Recognition of a helix, loop and strand on a DUF4286 family protein

A protein surface that mixes charged side chains, small nonpolar groups and exposed backbone poses an awkward chemical problem: a partner must cover the nonpolar parts while making up for the water it strips from the polar ones. The target here, a bacterial DUF4286 family protein, presents such a surface across helices, a loop and a strand. Its binder is a nanobody of 117 residues. All structures and binding effects described here are computed predictions, not experimental findings.

The target sequence is: MSTVYEVDLDLDAAIAEDYLAWLREHVAEILALPGFVDAQIQAVRDPAPASDRVRLCVSYRLDGPASLEAYLRDHAPRLRAQGMERFGGRFSASRRVMDILPR

The starting nanobody is: QVQLQESGGGLVQAGGSLRLSCAASGSNLSIRSMGWYRQAPGKQRELVAVISDEDTYYADSVKGRFTISRDNAKNTVYLQMDSLRPEDTAVYYCNAVVSGPLFRRYWGQGTQVTVSS

Folding the sequences together gives this model.
Amino acid sequence: MSTVYEVDLDLDAAIAEDYLAWLREHVAEILALPGFVDAQIQAVRDPAPASDRVRLCVSYRLDGPASLEAYLRDHAPRLRAQGMERFGGRFSASRRVMDILPR
Amino acid sequence: QVQLQESGGGLVQAGGSLRLSCAASGSNLSIRSMGWYRQAPGKQRELVAVISDEDTYYADSVKGRFTISRDNAKNTVYLQMDSLRPEDTAVYYCNAVVSGPLFRRYWGQGTQVTVSS
């Protein structure tokens, strides 16, 4: 209900089309795990990336921080390995965790 | 929107087998993954298996006994459950993740599986 897990992706533009096709499947696999509610893939418009880069943000909404902790413990290593195996060296990721404030 | 209809549940003796099915229907179906959860009385709902174009995943408690598969032409996922044990007794829920501007997950109503000693 109240936790957002955000993954900011900086991609070599040369791999971006292939990465995005894979990312849609990857996001759907993650969203099927316990505690995930929905997800969205966003392209960063501003600040504009350099012409040889593409920036994406994946926002996952979870029912609470305990579910995210379980995901990070039980699933994240294998799921992060998928991206590294396919695209290692041509992307980087950073992450942050936020709470959804009441009205 | 997406509707999920489970079938195939029932009563079976320990050591037996069941095959669950879940058919997805609705408009604009872009199903990226499907899967199964279960909930035994007094327990939390737990993930059993997930299938996507990328991979399959099984909970440790069912590896080697359960097999998830799907028929993309029919938007249907199956769970073949072999070597059933009394601790597999639960309501089994189908789950689907649909892509769009927002990735969403949908649930079925559940089907009861009862494994007797």
């Amino acid at each position: 209900m109240s936790t957002v897990y955000e993954v900011d992706l900086d991609l070599d533009a040369a791999i971006a089309e292939d990465y995005l096709a894979w990312l849609r499947e990857h996001v759907a696999e993650i969203l099927a795990l316990p505690g995930f509610v929905d997800a969205q893939i966003q392209a960063v418009r501003d600040p504009a990336p350099a012409s040889d880069r593409v920036r994406l943000c994946v926002s996952y909404r979870l029912d609470g921080p305990a579910s995210l902790e379980a995901y990070l413990r039980d699933h994240a290593p294998r799921l992060r390995a998928q991206g590294m195996e396919r695209f290692g060296g041509r992307f980087s990721a950073s992450r942050r965790v936020m709470d959804i404030l009441p009205r | 929107q997406v509707q999920l209809q489970e079938s195939g549940g029932g009563l079976v003796q320990a050591g037996g087998s069941l095959r669950l099915s879940c058919a997805a229907s609705g408009s604009n179906l872009s199903i990226r993954s499907m899967g199964w959860y279960r909930q035994a009385p007094g327990k939390q709902r737990e993930l059993v298996a997930v299938i996507s174009d990328e991979d399959t995943y099984y909970a440790d408690s069912v590896k080697g006994r359960f097999t998830i598969s799907r028929d993309n032409a029919k938007n249907t996922v199956y769970l073949q459950m072999d070597s059933l044990r009394p601790e597999d007794t639960a309501v089994y829920y189908c789950n689907a993740v649909v892509s769009g501007p927002l990735f969403r997950r949908y649930w079925g109503q559940g089907t009861q599986v009862t494994v007797s000693s």

Residues are numbered sequentially along each chain, without an antibody numbering scheme. Each round mutates the best design so far, called the parent, and is judged against it.

The first round makes R105K in CDR3. The binder's Arg105 rests on target Ala32 and hydrogen-bonds to the backbone of Leu31, Ala32, Leu33 and Phe36, where a helix runs into the loop. The variant is predicted to bind far more tightly and becomes the parent. Lysine keeps these bonds except the one to Ala32, and packs against Leu31 and Ala32. Its compact ammonium group probably fits the carbonyls at the helix end better than a broad, flat guanidinium.

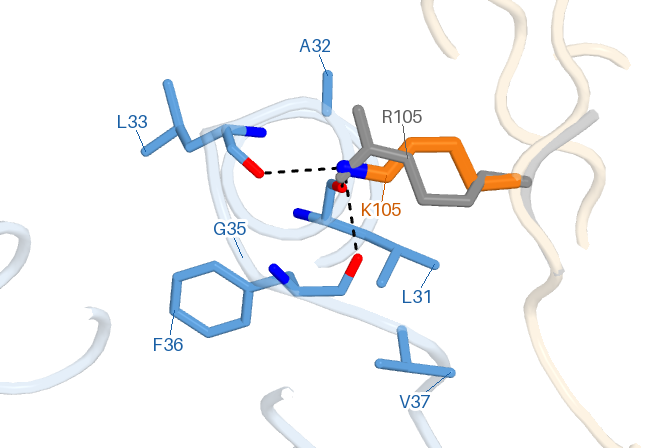
R105K beside target Leu31, Ala32, Leu33 and Phe36, with the old side chain in gray, the new one in orange and target residues in blue. These views use one predicted model apiece and draw its polar contacts as dashes; a bond that most other predictions lack is treated as absent in the text.

Round two, L102R, replaces a CDR3 leucine that lies against target Asp38. The variant is expected to associate about as readily as the parent, which stands. Arginine forms a salt bridge with Asp38 and a hydrogen bond to target Gln40, but these may only repay the cost of shedding water.

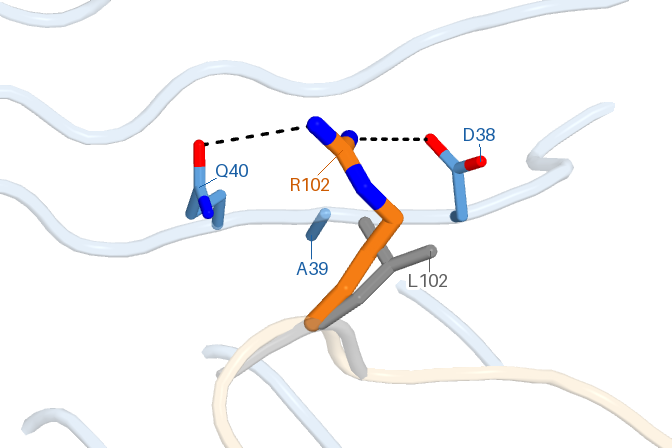
L102R with target Asp38, Ala39 and Gln40.

Round three combines S33T in CDR1 with S99E in CDR3. The binder's Ser33 touches target Ala28 and hydrogen-bonds to its backbone, while Ser99 has no lasting contact. The predicted hold on the target is tighter, and both mutations pass into the parent. Thr33 gives up the hydrogen bond but packs against target Ala28 and Glu29. Glu99 forms a salt bridge with target Arg24, against which the binder's like-charged Arg32 no longer packs. Better packing and better charge pairing are both plausible causes, and their shares cannot be separated.

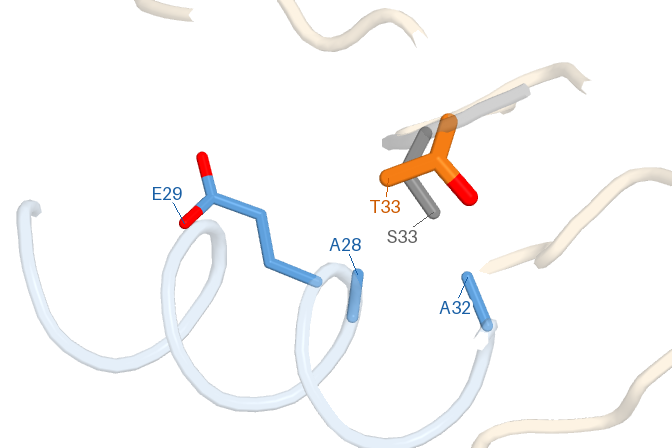
S33T with target Ala28, Glu29 and Ala32.

Round four pairs T33V with D53S. The binder's Thr33 lies on target Ala28 and Glu29, and Asp53 in CDR2 makes a backbone hydrogen bond with target Glu25 despite their like charges. This form is modelled to grip about as tightly as the parent and is not kept. Valine preserves the packing, and serine adds a side-chain hydrogen bond to Glu25. Unless the effects cancel, neither the threonine hydroxyl nor the repulsion seems to matter much.

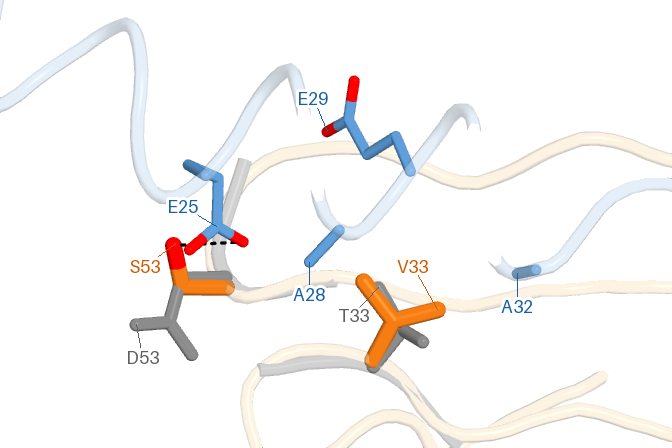
T33V and D53S with target Glu25, Ala28, Glu29 and Ala32.

Round five makes F103Q in CDR3. The binder's Phe103 spans target Arg24, Val27 and Ala28 on the helix and Ala39 and Ile41 on the strand, and its backbone hydrogen-bonds to that of Ala39. The complex is predicted to be far less tight, so phenylalanine stays. Glutamine retains only the backbone bond, and the binder also loses its links from Glu99 to target Arg24 and from Pro101 to target Gln40. The ring apparently both fills a nonpolar patch and steadies the surrounding loop.

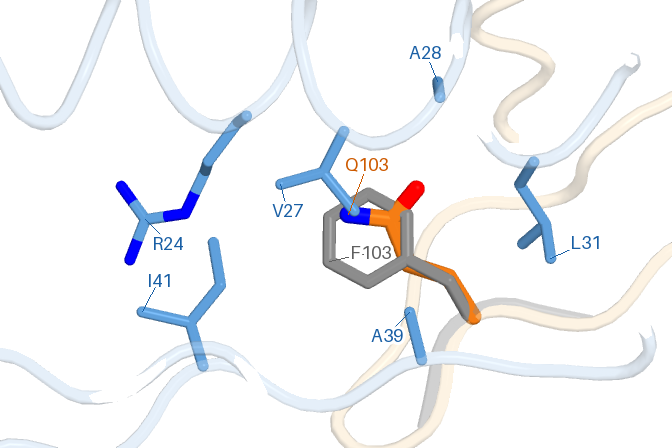
F103Q with target Arg24, Val27, Ala28, Ala39 and Ile41.

Round six introduces L102H and F103W, changing the leucine on target Asp38 and the ring between helix and strand. Computed association is far poorer, and neither mutation is kept. Histidine hydrogen-bonds to target Gln40, and tryptophan reaches the same residues as phenylalanine, so the contacts do not readily explain the loss. The indole may be too bulky, although the histidine could share the blame.

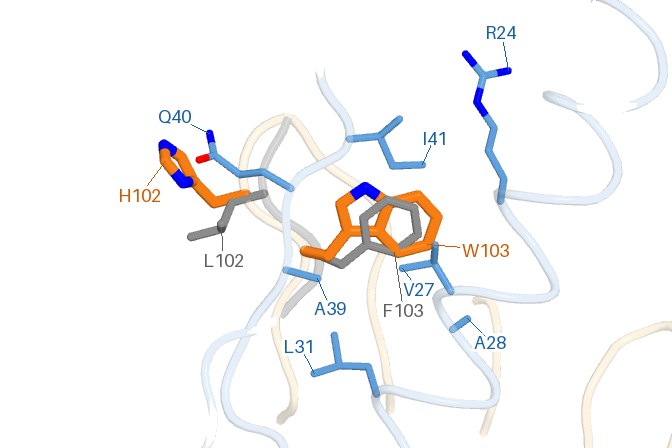
L102H and F103W with target Arg24, Val27, Ala28, Ala39, Gln40 and Ile41.

Round seven, L29G, removes a CDR1 side chain that has no persistent contact with the target. The expected hold is essentially unchanged, and the parent remains. Glycine makes no lasting contact either, consistent with a position outside the interface.

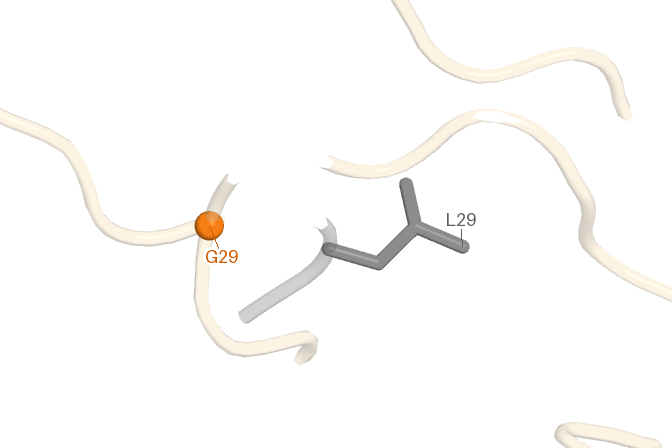
L29G, with no target residue near enough to be drawn.

Round eight, F103I, exchanges the ring that bridges the target's helix and strand for a branched aliphatic group. This form is predicted to grip far less tightly and is dropped. Isoleucine touches target Leu31 and Ile41 and keeps the backbone bond, but no longer packs against Arg24, Val27, Ala28 or Ala39. Hydrophobicity seems insufficient without the reach and flat face of the ring.

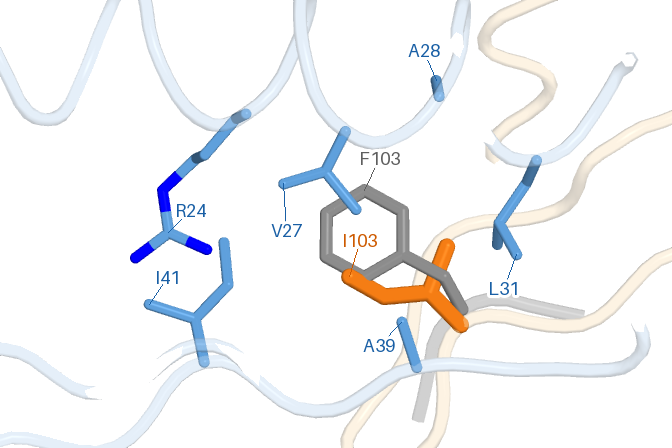
F103I with target Arg24, Val27, Ala28, Leu31, Ala39 and Ile41.

Round nine makes D53S alone, at the aspartate close to target Glu25. The variant is computed to bind about as tightly as the parent, which is retained. A serine hydrogen bond to Glu25 replaces the backbone bond and the like-charge approach. As round four suggests, that repulsion is probably mild, perhaps because water screens it.

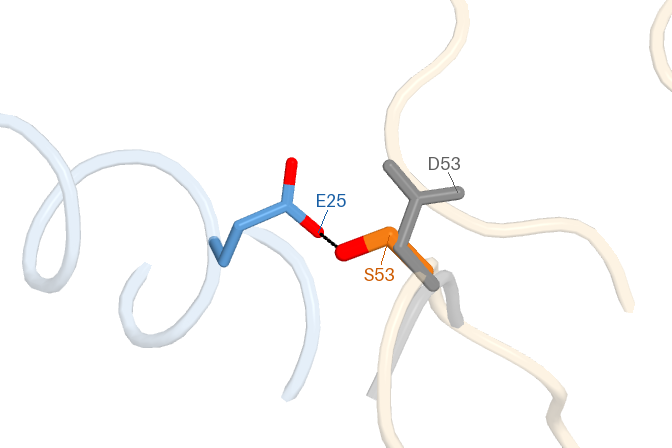
D53S with target Glu25.

Round ten joins R32Y to K105R. The binder's Arg32 forms a salt bridge with target Glu25, touches Ala28 and sits near Arg24, while its Lys105 bonds to the backbone at the target's helix end. The variant is predicted to associate far less readily and is discarded. Tyrosine packs against Arg24, Glu25 and Ala28 without the salt bridge, and Arg105 resumes its original contacts. Round one makes the return to arginine a likely contributor, but the effect of the tyrosine is not isolated.

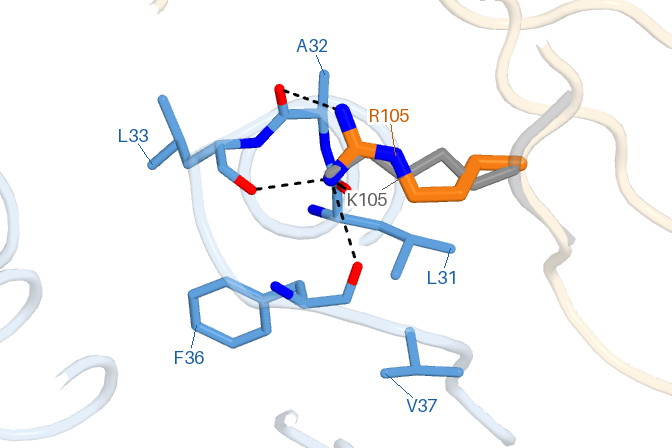
K105R with target Leu31, Ala32, Leu33 and Phe36.

Round eleven, K105I, replaces the lysine that hydrogen-bonds to the backbone of target Leu31, Leu33 and Phe36. The modelled hold is far looser, so lysine stays. Isoleucine only grazes target Leu31, Ala32, Phe36 and Val37. With no side-chain donor, it presumably leaves the carbonyls without a partner on the binder.

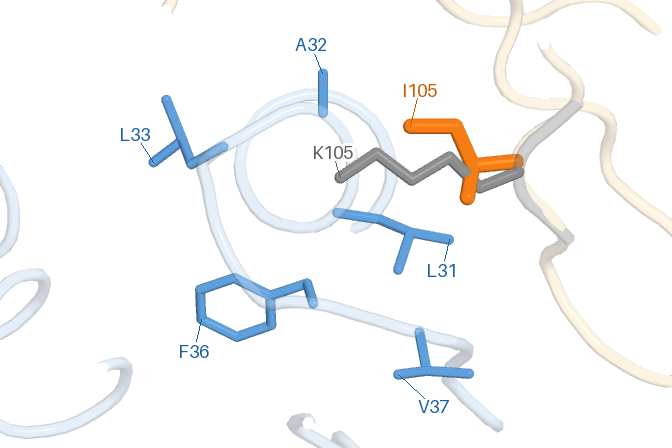
K105I with target Leu31, Ala32, Leu33, Phe36 and Val37.

Round twelve makes D55T in CDR2, where the aspartate just brushes target Glu29 and Gln82. This form is expected to grip about as tightly as the parent and is not carried forward. Threonine gains a hydrogen bond to Glu29, but at the rim of the interface water probably serves that carboxylate equally well.

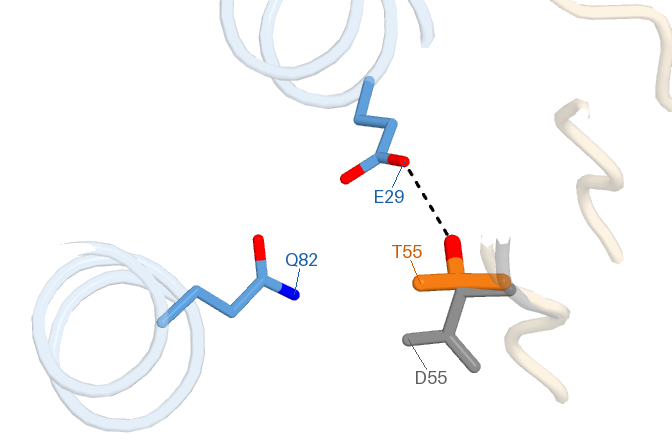
D55T with target Glu29 and Gln82.

Round thirteen combines D55N, at the same lightly engaged aspartate, with F103M, at the ring across the target's helix and strand. The variant is predicted to bind less tightly, and the parent stands. Asparagine packs against target Glu29 and hydrogen-bonds to it. Methionine keeps the backbone bond and covers target Arg24, Val27 and Ala28, but loses the packing against Ala39 and Ile41. That partial coverage is the likelier cause, though the mutations are tested only together.

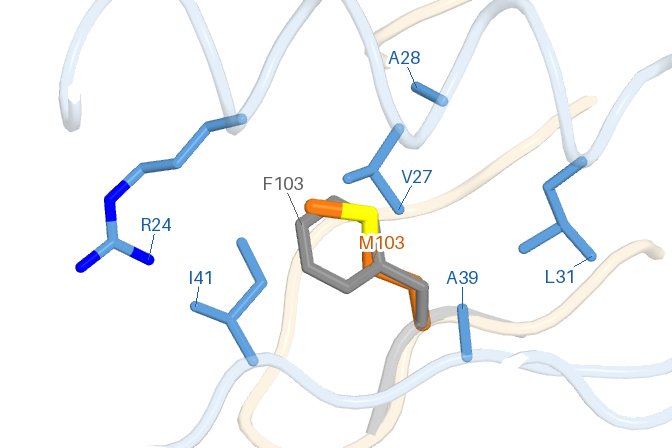
F103M with target Arg24, Val27, Ala28, Ala39 and Ile41.

Round fourteen, F103L, puts leucine in place of the same bridging ring. The variant is computed to associate far less readily and is set aside. The backbone bond survives, but leucine packs only against target Ala28, and the binder's Pro101 loses its bond to target Gln40. Like isoleucine, it appears too short to span the patch.

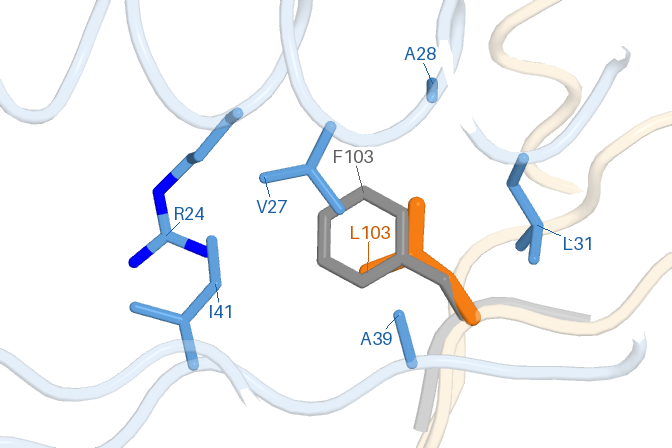
F103L with target Arg24, Val27, Ala28, Ala39 and Ile41.

Round fifteen makes S52N and Y57R in CDR2. The binder's Ser52 hydrogen-bonds to target Glu25 and Glu29, and its Tyr57 lies against target His75 and Arg78. The predicted hold is far looser, and both mutations are dropped. Asparagine loses the serine's bonds and scarcely meets Glu29, while arginine leaves His75 and brings a positive charge up to Arg78. The binder's Thr33 and Val50 also lose packing, against target Glu29 and Ala32 respectively. Either mutation, or both, could be responsible.

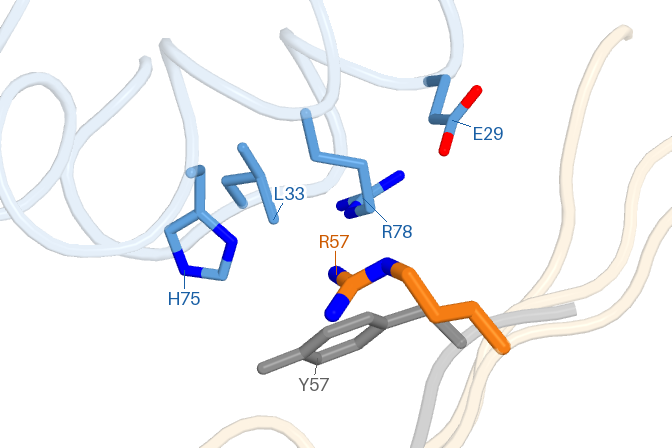
Y57R with target Glu29, Leu33, His75 and Arg78.

Round sixteen, Y57F, takes the hydroxyl from the ring on target His75 and Arg78. This form is modelled to grip about as tightly, leaving the parent in place. Phenylalanine makes the same contacts, which suggests that they depend on the ring rather than the hydroxyl.

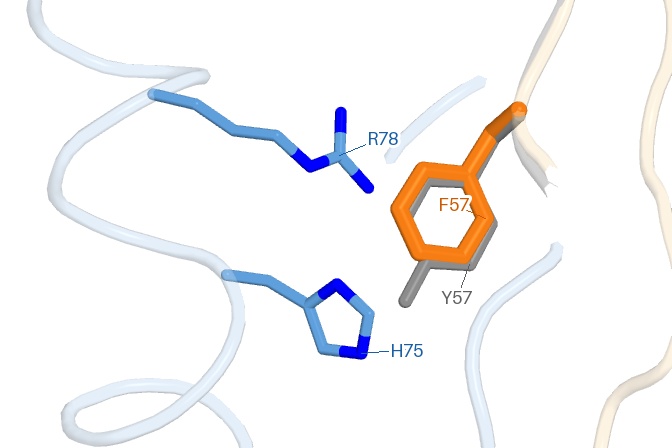
Y57F with target His75 and Arg78.

Round seventeen makes V97H in CDR3, where valine sits against target Ala28, Leu31 and Ala32. The variant is predicted to bind far less tightly, so valine stays. No reliable bound arrangement emerges for the histidine, and its contacts cannot be described. A larger, polar ring may simply not fit against this face of the helix.

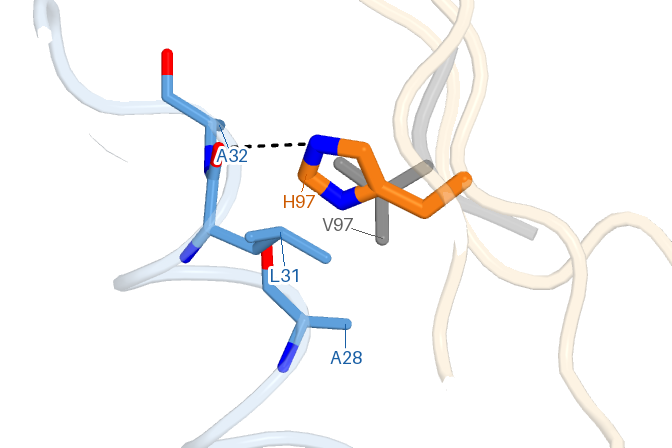
V97H with target Ala28, Leu31 and Ala32.

Round eighteen, D55Y, enlarges the residue that skims target Glu29 and Gln82. The variant is expected to associate about as readily as the parent and is not adopted. Tyrosine packs against both residues, but added contact at this edge again seems to be worth little.

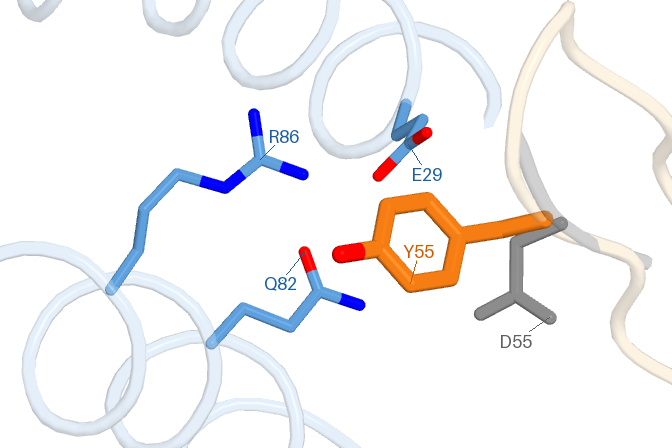
D55Y with target Glu29, Gln82 and Arg86.

The best design is the parent established in round three, carrying S33T, S99E and R105K. It is predicted to bind far more tightly than the starting nanobody, and its interface is modelled with confidence.

Its sequence is: QVQLQESGGGLVQAGGSLRLSCAASGSNLSIRTMGWYRQAPGKQRELVAVISDEDTYYADSVKGRFTISRDNAKNTVYLQMDSLRPEDTAVYYCNAVVEGPLFRKYWGQGTQVTVSS

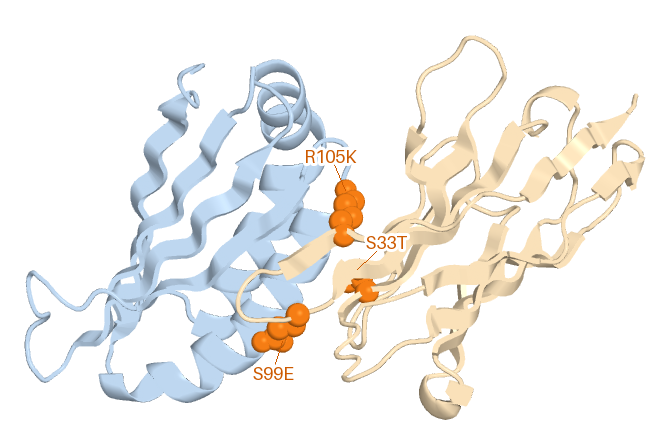
The whole final complex, with the target in pale blue, the binder in pale orange and side chains that differ from the start as orange spheres.

The predictions favor a binder anchored through CDR3. At binder position 105 they favor lysine, whose charged tip meets the target's backbone at the helix end, well above arginine or isoleucine. At 103 they favor phenylalanine, spanning helix and strand; glutamine, isoleucine and leucine fall far short, and the paired mutations that include methionine or tryptophan also lose ground. At 97 they prefer a small, nonpolar valine to histidine.

Around this core, the predictions favor the binder's Thr33 and Glu99 as a pair, the latter facing target Arg24. They support keeping Ser52 beside the target's glutamates and an aromatic ring at binder position 57, and avoiding the combination of asparagine and arginine there. Binder positions 29, 53, 55 and 102 accept the single substitutions tried without predicted gain, so extra bonds at the rim appear to count for much less than shape and backbone recognition at the centre.